Side-chain requirements of a nanobody directed at a nitrate ABC transporter ATPase

A protein surface that mixes nonpolar and charged side chains poses a twofold problem: a binder must fit closely enough to displace water, yet avoid burying a charge without a partner. The site examined here, formed by helices and loops of a nitrate ABC transporter ATPase from Coriobacteriia, was of this kind. All structures were computed, and every effect was inferred by comparing predicted interfaces rather than by measurement.

Target sequence, possibly a single domain of the protein: MFDSTKTMREIATEDPLFAEFLVSKGFPFTVDNPITELVTFDDVVNVRQLDRDAFLAEYVEYRAARA

Starting nanobody (VHH) sequence: QVQLVESGGGMVQPGGSLRLSCAASGFDFEFALLSWVRRAPGKGPEWVSTINVLLDIPYYADSVKGRFTISRDNAKNTLYLQMNSLKPEDTALYYCARDSGADGRGRDFDHWGQGTQVTVSS

Folding the sequences together gives this model.
Amino acid sequence: MFDSTKTMREIATEDPLFAEFLVSKGFPFTVDNPITELVTFDDVVNVRQLDRDAFLAEYVEYRAARA
Amino acid sequence: QVQLVESGGGMVQPGGSLRLSCAASGFDFEFALLSWVRRAPGKGPEWVSTINVLLDIPYYADSVKGRFTISRDNAKNTLYLQMNSLKPEDTALYYCARDSGADGRGRDFDHWGQGTQVTVSS
């Protein structure tokens, strides 16, 4: 889920579809990229100045398309 | 293909400064963990510094803290090592490497450059 304190590796392990979504958006947080253990979703939001709610709404649509 | 090309080495007197560069291509530079590693004559590889490129968070070996500064320029896909207060024991072949380890201490590398020689002698 969207616990902002989790590392990207924790997120990819718990929700592989979100990890796929991130890759589709140009964020290569795969389990084989070591930066995945060093970065949280909050870090990505802050560094890239994302609209958190809009970005997550895109994921909801992405997820629904595959359910 | 992944390429890492180091430059900026040379000869310098103790107390001097050098800035090393590493031109990177063939991978997503901004989402990489990149390191400087050195090999002194007759010795194995010694980790020097690592940077989390995305977050701009540097890590240093104790032997170089306060003297060396790792940095990067995302627009140029280039990693730097500013070396100040150089000592004879800093003499080594310096490599830029892509780090596959997650501990920020530069222990597992999947790609290396050819290296650039730094020689510190009076």
């Amino acid at each position: 889920m969207f616990d902002s304190t989790k590392t990207m590796r924790e997120i990819a392990t718990e929700d592989p579809l979100f990890a796929e979504f991130l890759v589709s958006k140009g964020f290569p947080f795969t389990v084989d990229n070591p930066i995945t253990e060093l970065v949280t979703f909050d870090d990505v939001v802050n560094v890239r100045q994302l609209d958190r709610d809009a970005f997550l709404a895109e994921y909801v649509e992405y997820r629904a398309a595959r359910a | 293909q992944v390429q890492l090309v180091e430059s900026g080495g040379g000869m310098v007197q103790p107390g001097g400064s050098l800035r090393l560069s590493c031109a990177a291509s063939g991978f997503d530079f901004e989402f990489a963990l990149l390191s400087w590693v050195r090999r002194a004559p007759g010795k194995g590889p010694e980790w020097v510094s690592t940077i989390n490129v995305l977050l701009d968070i540097p890590y240093y070996a104790d032997s170089v803290k306060g003297r060396f500064t790792i940095s990067r320029d995302n627009a140029k896909n280039t990693l730097y090592l500013q070396m100040n207060s150089l000592k004879p024991e800093d003499t080594a072949l310096y490599y830029c490497a892509r780090d596959s380890g997650a501990d920020g201490r530069g222990r597992d590398f999947d790609h290396w450059g050819q290296g650039t020689q730094v020689t510190v002698s009076s």

Residues were numbered sequentially along each chain, not by an antibody scheme. All substitutions were in the binder's complementarity-determining regions (CDRs). Each candidate was made from the running best, initially the starting design, for which no binding pose could be predicted with confidence.

(1) When introduced into this binder, L54I was predicted to impair binding to the target. This CDR2 substitution preserved size and hydrophobicity while moving the side-chain branch closer to the backbone. Neither version adopted a reliable pose, so contacts could not explain the decline, and the starting design was retained.

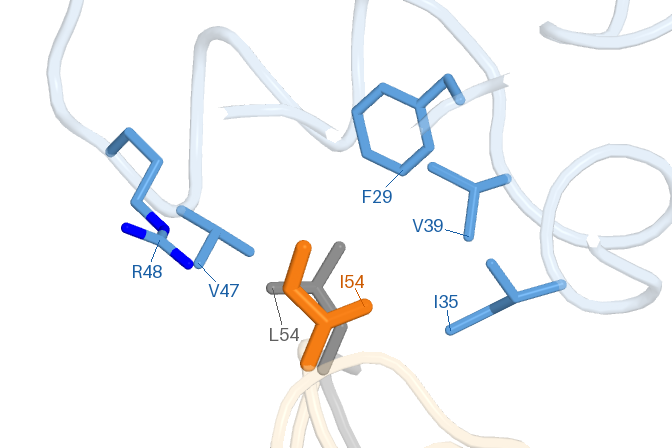
L54I with target residues F29, I35, V39, V47 and R48, with the old side chain in gray, the new one in orange and the target's residues in blue. The close-ups each come from a single predicted structure, whose polar contacts are dashed; some don't hold up in repeat predictions, and the text doesn't count them.

(2) In summary, E30I/S100F was a predicted setback. An acid in CDR1 and a small polar residue in CDR3 both gave way to nonpolar side chains. Placement on the target was uncertain before and after, suggesting that added hydrophobicity was not in itself enough to define an interface. Neither substitution was kept.

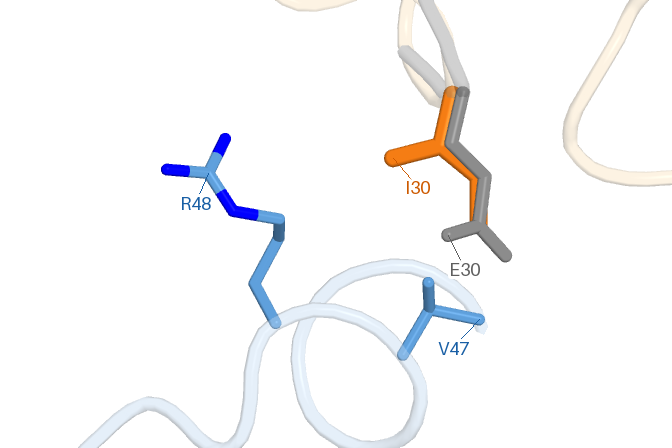
E30I with target residues V47 and R48, the old binder superposed on the new pose.

(3) Relative to the running best, N52W/D99V made the nanobody a poorer predicted binder. The pair introduced a bulky indole into CDR2 and replaced a CDR3 carboxylate with a branched hydrocarbon. With no dependable pose for either design, the loss could not be assigned to one position, and both substitutions were discarded.

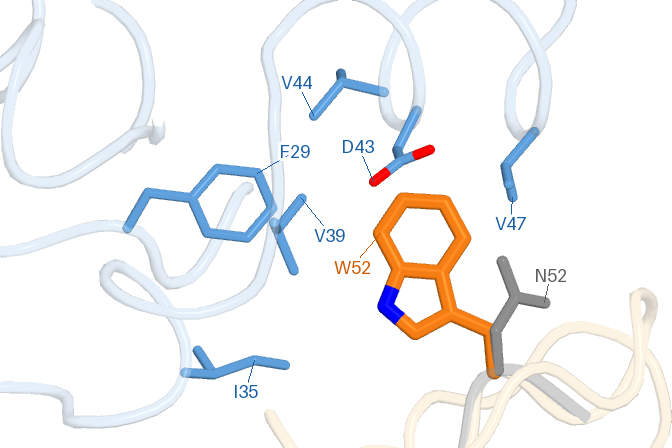
N52W with target residues F29, I35, V39, D43, V44 and V47, the old binder superposed on the new pose.

(4) Judged against the running best, L55F conferred diminished binding in the prediction. An aromatic ring in place of this CDR2 leucine left the binder's orientation unresolved, and there were no trustworthy contacts to interpret. L55 was retained.

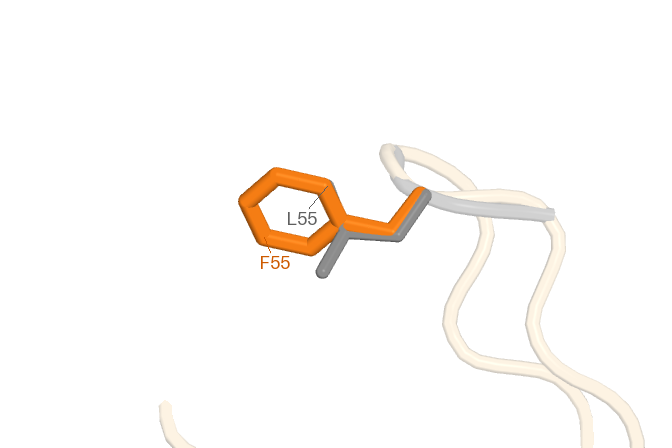
L55F, with the old binder superposed on the new pose and no target residue near enough to draw.

(5) Introducing S100E/R107W into the binder weakened its predicted binding. Adding an acid and exchanging a base for tryptophan made CDR3 more negative and more aromatic. The complex remained poorly defined, leaving the cause open, and the pair was not carried forward.

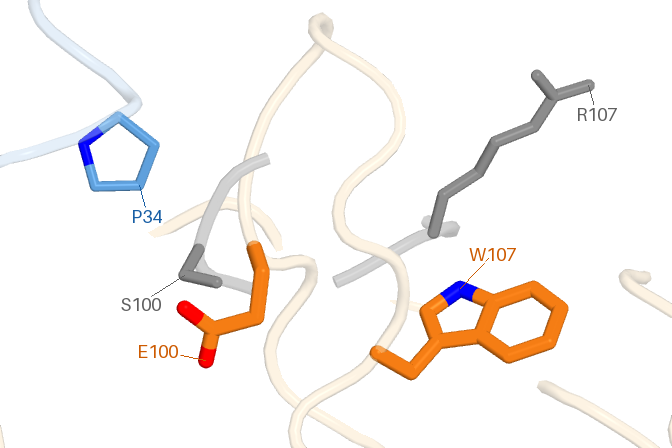
S100E/R107W with target residue P34.

(6) The computed result for E30S/F31Y was a setback. These adjacent CDR1 substitutions removed a negative charge and added a hydroxyl to an aromatic ring. Neither parent nor variant docked convincingly, so no particular interaction could be blamed. The starting design remained the running best.

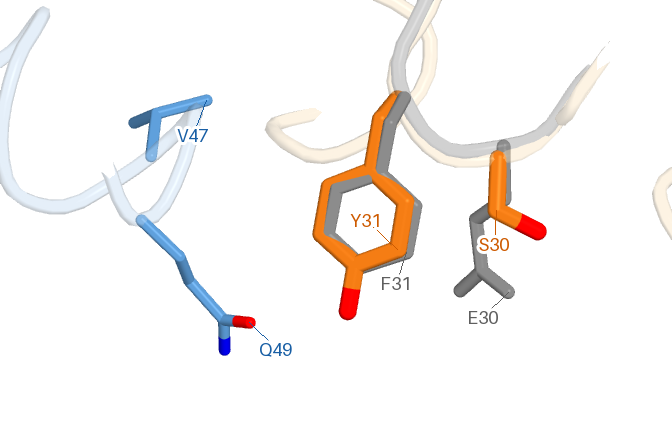
E30S/F31Y with target residues V47 and Q49, the old binder superposed on the new pose.

(7) Compared with the running best, A32D yielded a poorer binder as modelled. It replaced a methyl side chain in CDR1 with a charged one, which is generally costly to bury. Whether that cost applied here was unclear, because no credible pose emerged with either residue. A32 was kept.

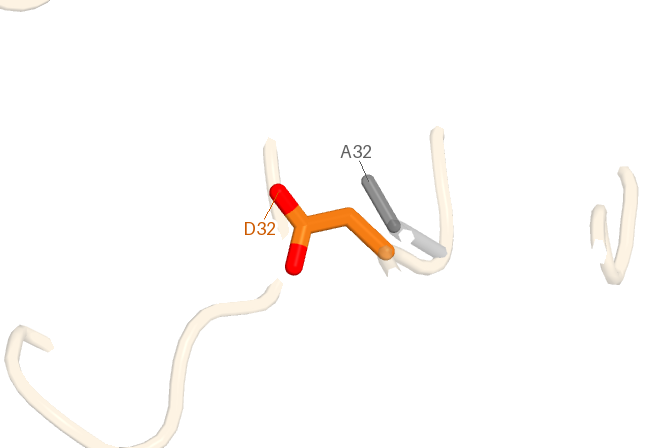
A32D, with the old binder superposed on the new pose and no target residue within drawing range.

(8) Judged against the running best, L54F conferred greatly improved predicted binding. Whereas the leucine version had lacked a settled pose, F54 in CDR2 lay against target residues F29, I35, V39, V44 and V47. The broad, rigid ring probably filled this nonpolar patch more completely than leucine or isoleucine could, anchoring the binder in one orientation. This candidate became the running best.

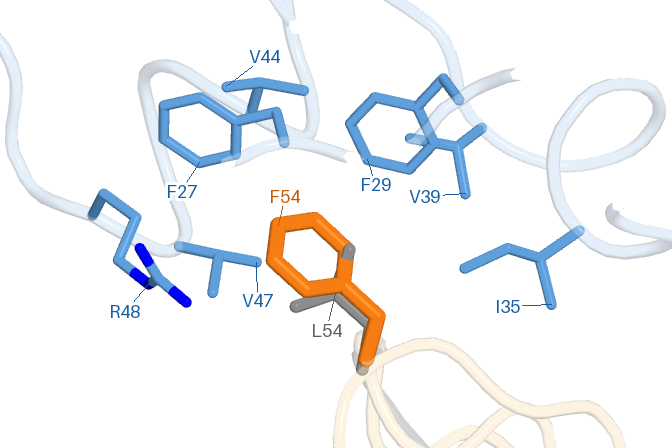
L54F with target residues F27, F29, I35, V39, V44, V47 and R48.

(9) When introduced into the F54-containing binder, A32L was predicted to impair binding severely. A32 in CDR1 had only grazed target I35, and with leucine there the defined pose was lost. The position may have had little room for a larger side chain, so a light contact need not signal a cavity waiting to be filled. The substitution was rejected.

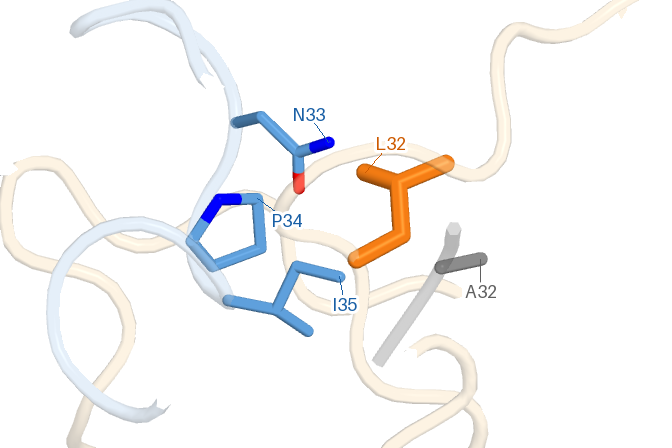
A32L with target residues N33, P34 and I35, the variant superposed on the earlier design's pose.

(10) In summary, F54L/D103G was a large predicted setback. Binder F54 had contacted target F29, I35, V39, V44 and V47, whereas D103 in CDR3 had made no consistent contact. The variant could no longer be placed reliably. Loss of the ring was the likely cause, since candidate 8 had isolated that difference, although a contribution from D103G was not excluded. F54 and D103 were retained.

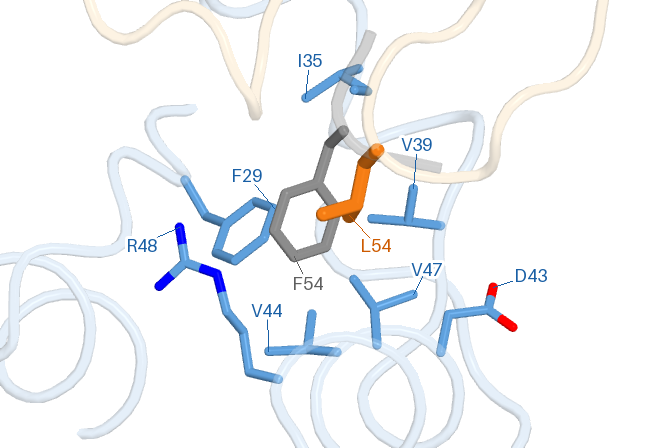
F54L with target residues F29, I35, V39, D43, V44, V47 and R48.

(11) Relative to the running best, N52L/G104P made the nanobody a better predicted binder. In CDR2, N52 had merely brushed target I35, L38 and V39, whereas L52 packed against I35 and L38. Position 104 in CDR3 had no persistent target contact as either glycine or proline. Leucine plausibly suited the aliphatic surface better than a polar amide, while proline may have stiffened its loop. Their contributions were not separated, and both were carried forward.

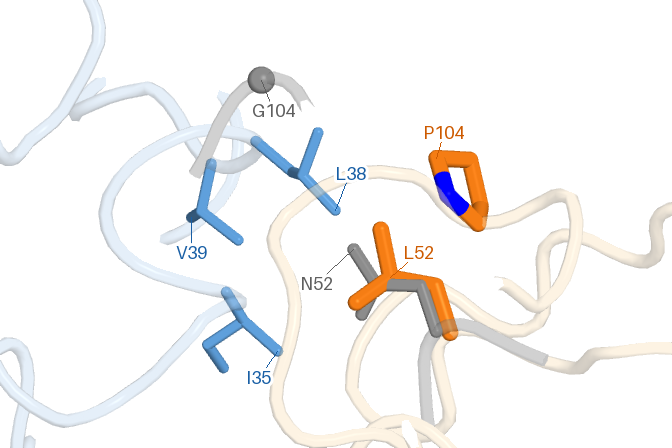
N52L/G104P with target residues I35, L38 and V39.

(12) Set against the running best, D28V/F54I conferred sharply diminished binding in the model. D28 in CDR1 had made marginal contact with target P28, while binder F54 had rested on target F29, V39, V44 and V47. No reliable pose survived the substitutions. Together with candidates 1 and 10, this suggested that a smaller aliphatic residue could not replace the ring, though the effect of D28V alone was unknown. The running best was unchanged.

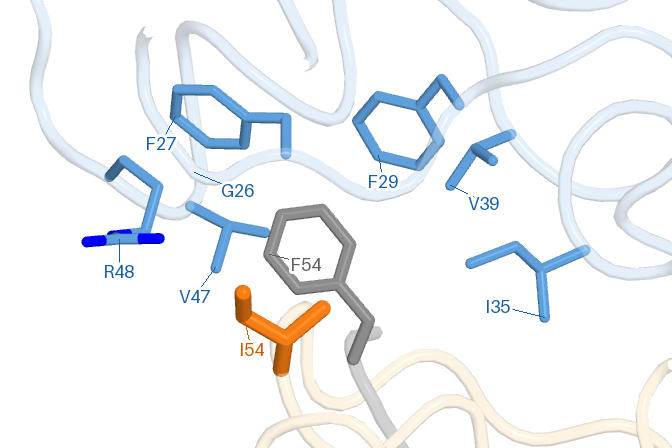
F54I with target residues G26, F27, F29, I35, V39, V47 and R48.

(13) Placed in this binder, L33M impaired predicted binding. L33 in CDR1 had engaged both P34 and L38 of the target, but methionine kept only the contact with L38. Branched leucine apparently spanned these residues, a helical turn apart, better than a flexible, linear side chain did. L33 was retained.

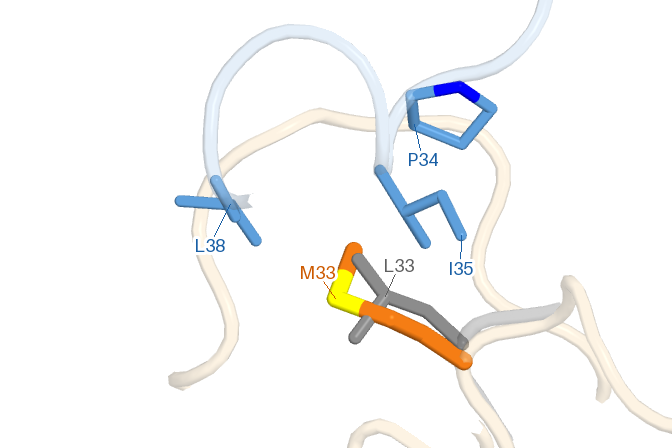
L33M with target residues P34, I35 and L38.

(14) The computed outcome for F31K/L52A was a major setback. F31 in CDR1 had nestled against target F27, P28, F29 and I35 and formed a backbone hydrogen bond to target N33, while L52 in CDR2 had covered target I35 and L38. The variant had no well-defined pose. Bringing a charge to one nonpolar patch and withdrawing hydrocarbon from another could each have been harmful, and neither substitution was kept.

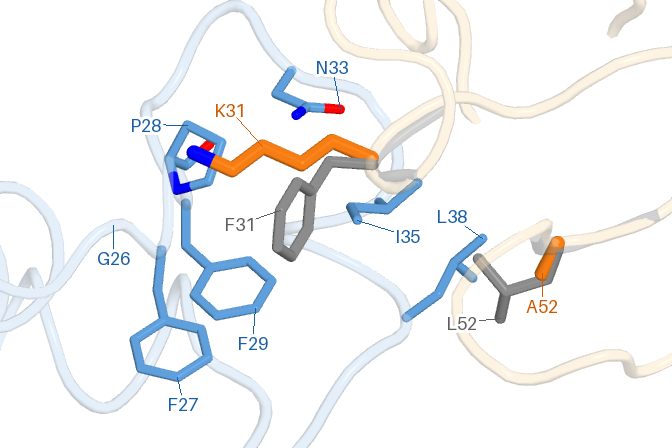
F31K/L52A with target residues G26, F27, P28, F29, N33, I35 and L38, the variant superposed on the earlier design's pose.

(15) Compared with the running best, D99P gave a better binder as modelled. This CDR3 position touched target P34 only lightly with either residue. Elsewhere, binder F54 lost its packing against target F29, and binder L55 lost its packing against target V39, so the contacts did not explain the gain. Proline may have favored a suitable loop conformation by restricting the backbone, a constraint that valine in candidate 3 would not have imposed to the same degree. D99P was carried forward.

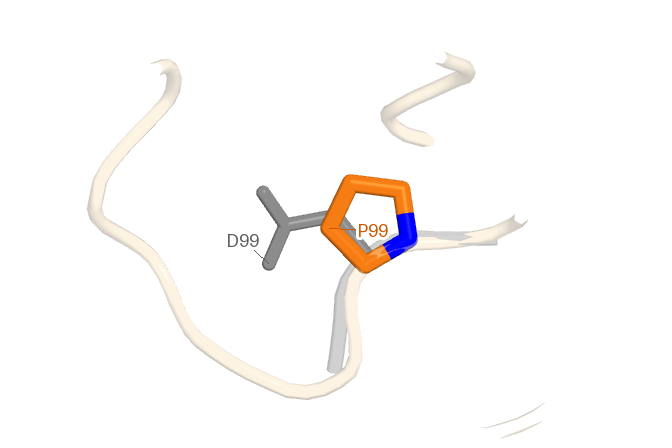
D99P, with no target residue close enough to be drawn.

(16) Judged against the running best, G101V conferred essentially no change in predicted binding. Glycine and valine at this CDR3 position both made only glancing contact with target P34. The added nonpolar bulk seemingly found little surface to cover, and G101 was retained.

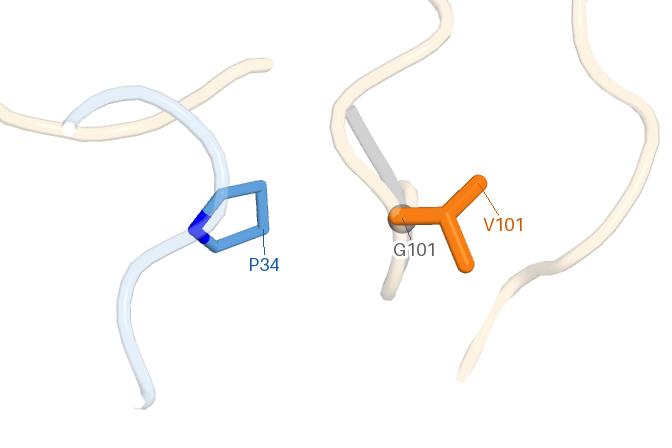
G101V with target residue P34.

The best design overall was candidate 15, which carried N52L/L54F/D99P/G104P. It had a confidently modelled interface and was predicted to bind far better than the starting design.

Final nanobody sequence: QVQLVESGGGMVQPGGSLRLSCAASGFDFEFALLSWVRRAPGKGPEWVSTILVFLDIPYYADSVKGRFTISRDNAKNTLYLQMNSLKPEDTALYYCARPSGADPRGRDFDHWGQGTQVTVSS

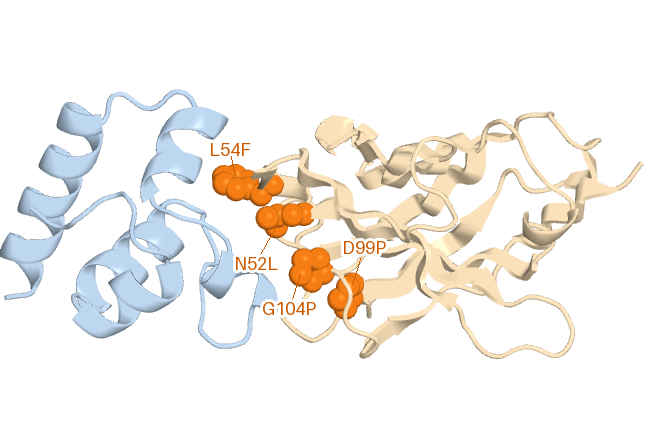
The whole final complex, with the target in pale blue, the binder in pale orange and the side chains that differ from the start as orange spheres.

Taken together, the predictions favored a largely nonpolar interface built around two binder phenylalanines. F54 in CDR2 lay on target V39, V44 and V47, and gave the clearest single-position evidence, far outperforming leucine. F31 in CDR1 covered target F27, P28, F29 and I35 and made a backbone hydrogen bond to target N33, although it was never varied alone. Leucines supported these rings, with binder L33 on target L38, binder L52 on target I35 and binder L55 against target D43. Binder E30 supplied an acid for a salt bridge with target R48, and the small binder residue A102 rested against target E37. In CDR3, the predictions favored proline at 99 and accommodated it at 104, where it was tested only alongside N52L.

The predictions disfavored leucine or isoleucine at binder position 54, a larger or charged residue in place of A32, and methionine in place of L33. They also argued against combining a charge at 31 with a shortened side chain at 52. Added hydrophobicity alone was not reliably rewarded. The favored binder placed aromatic rings on the target's nonpolar patches, flanked them with leucines, kept position 32 small and offered a carboxylate to target R48.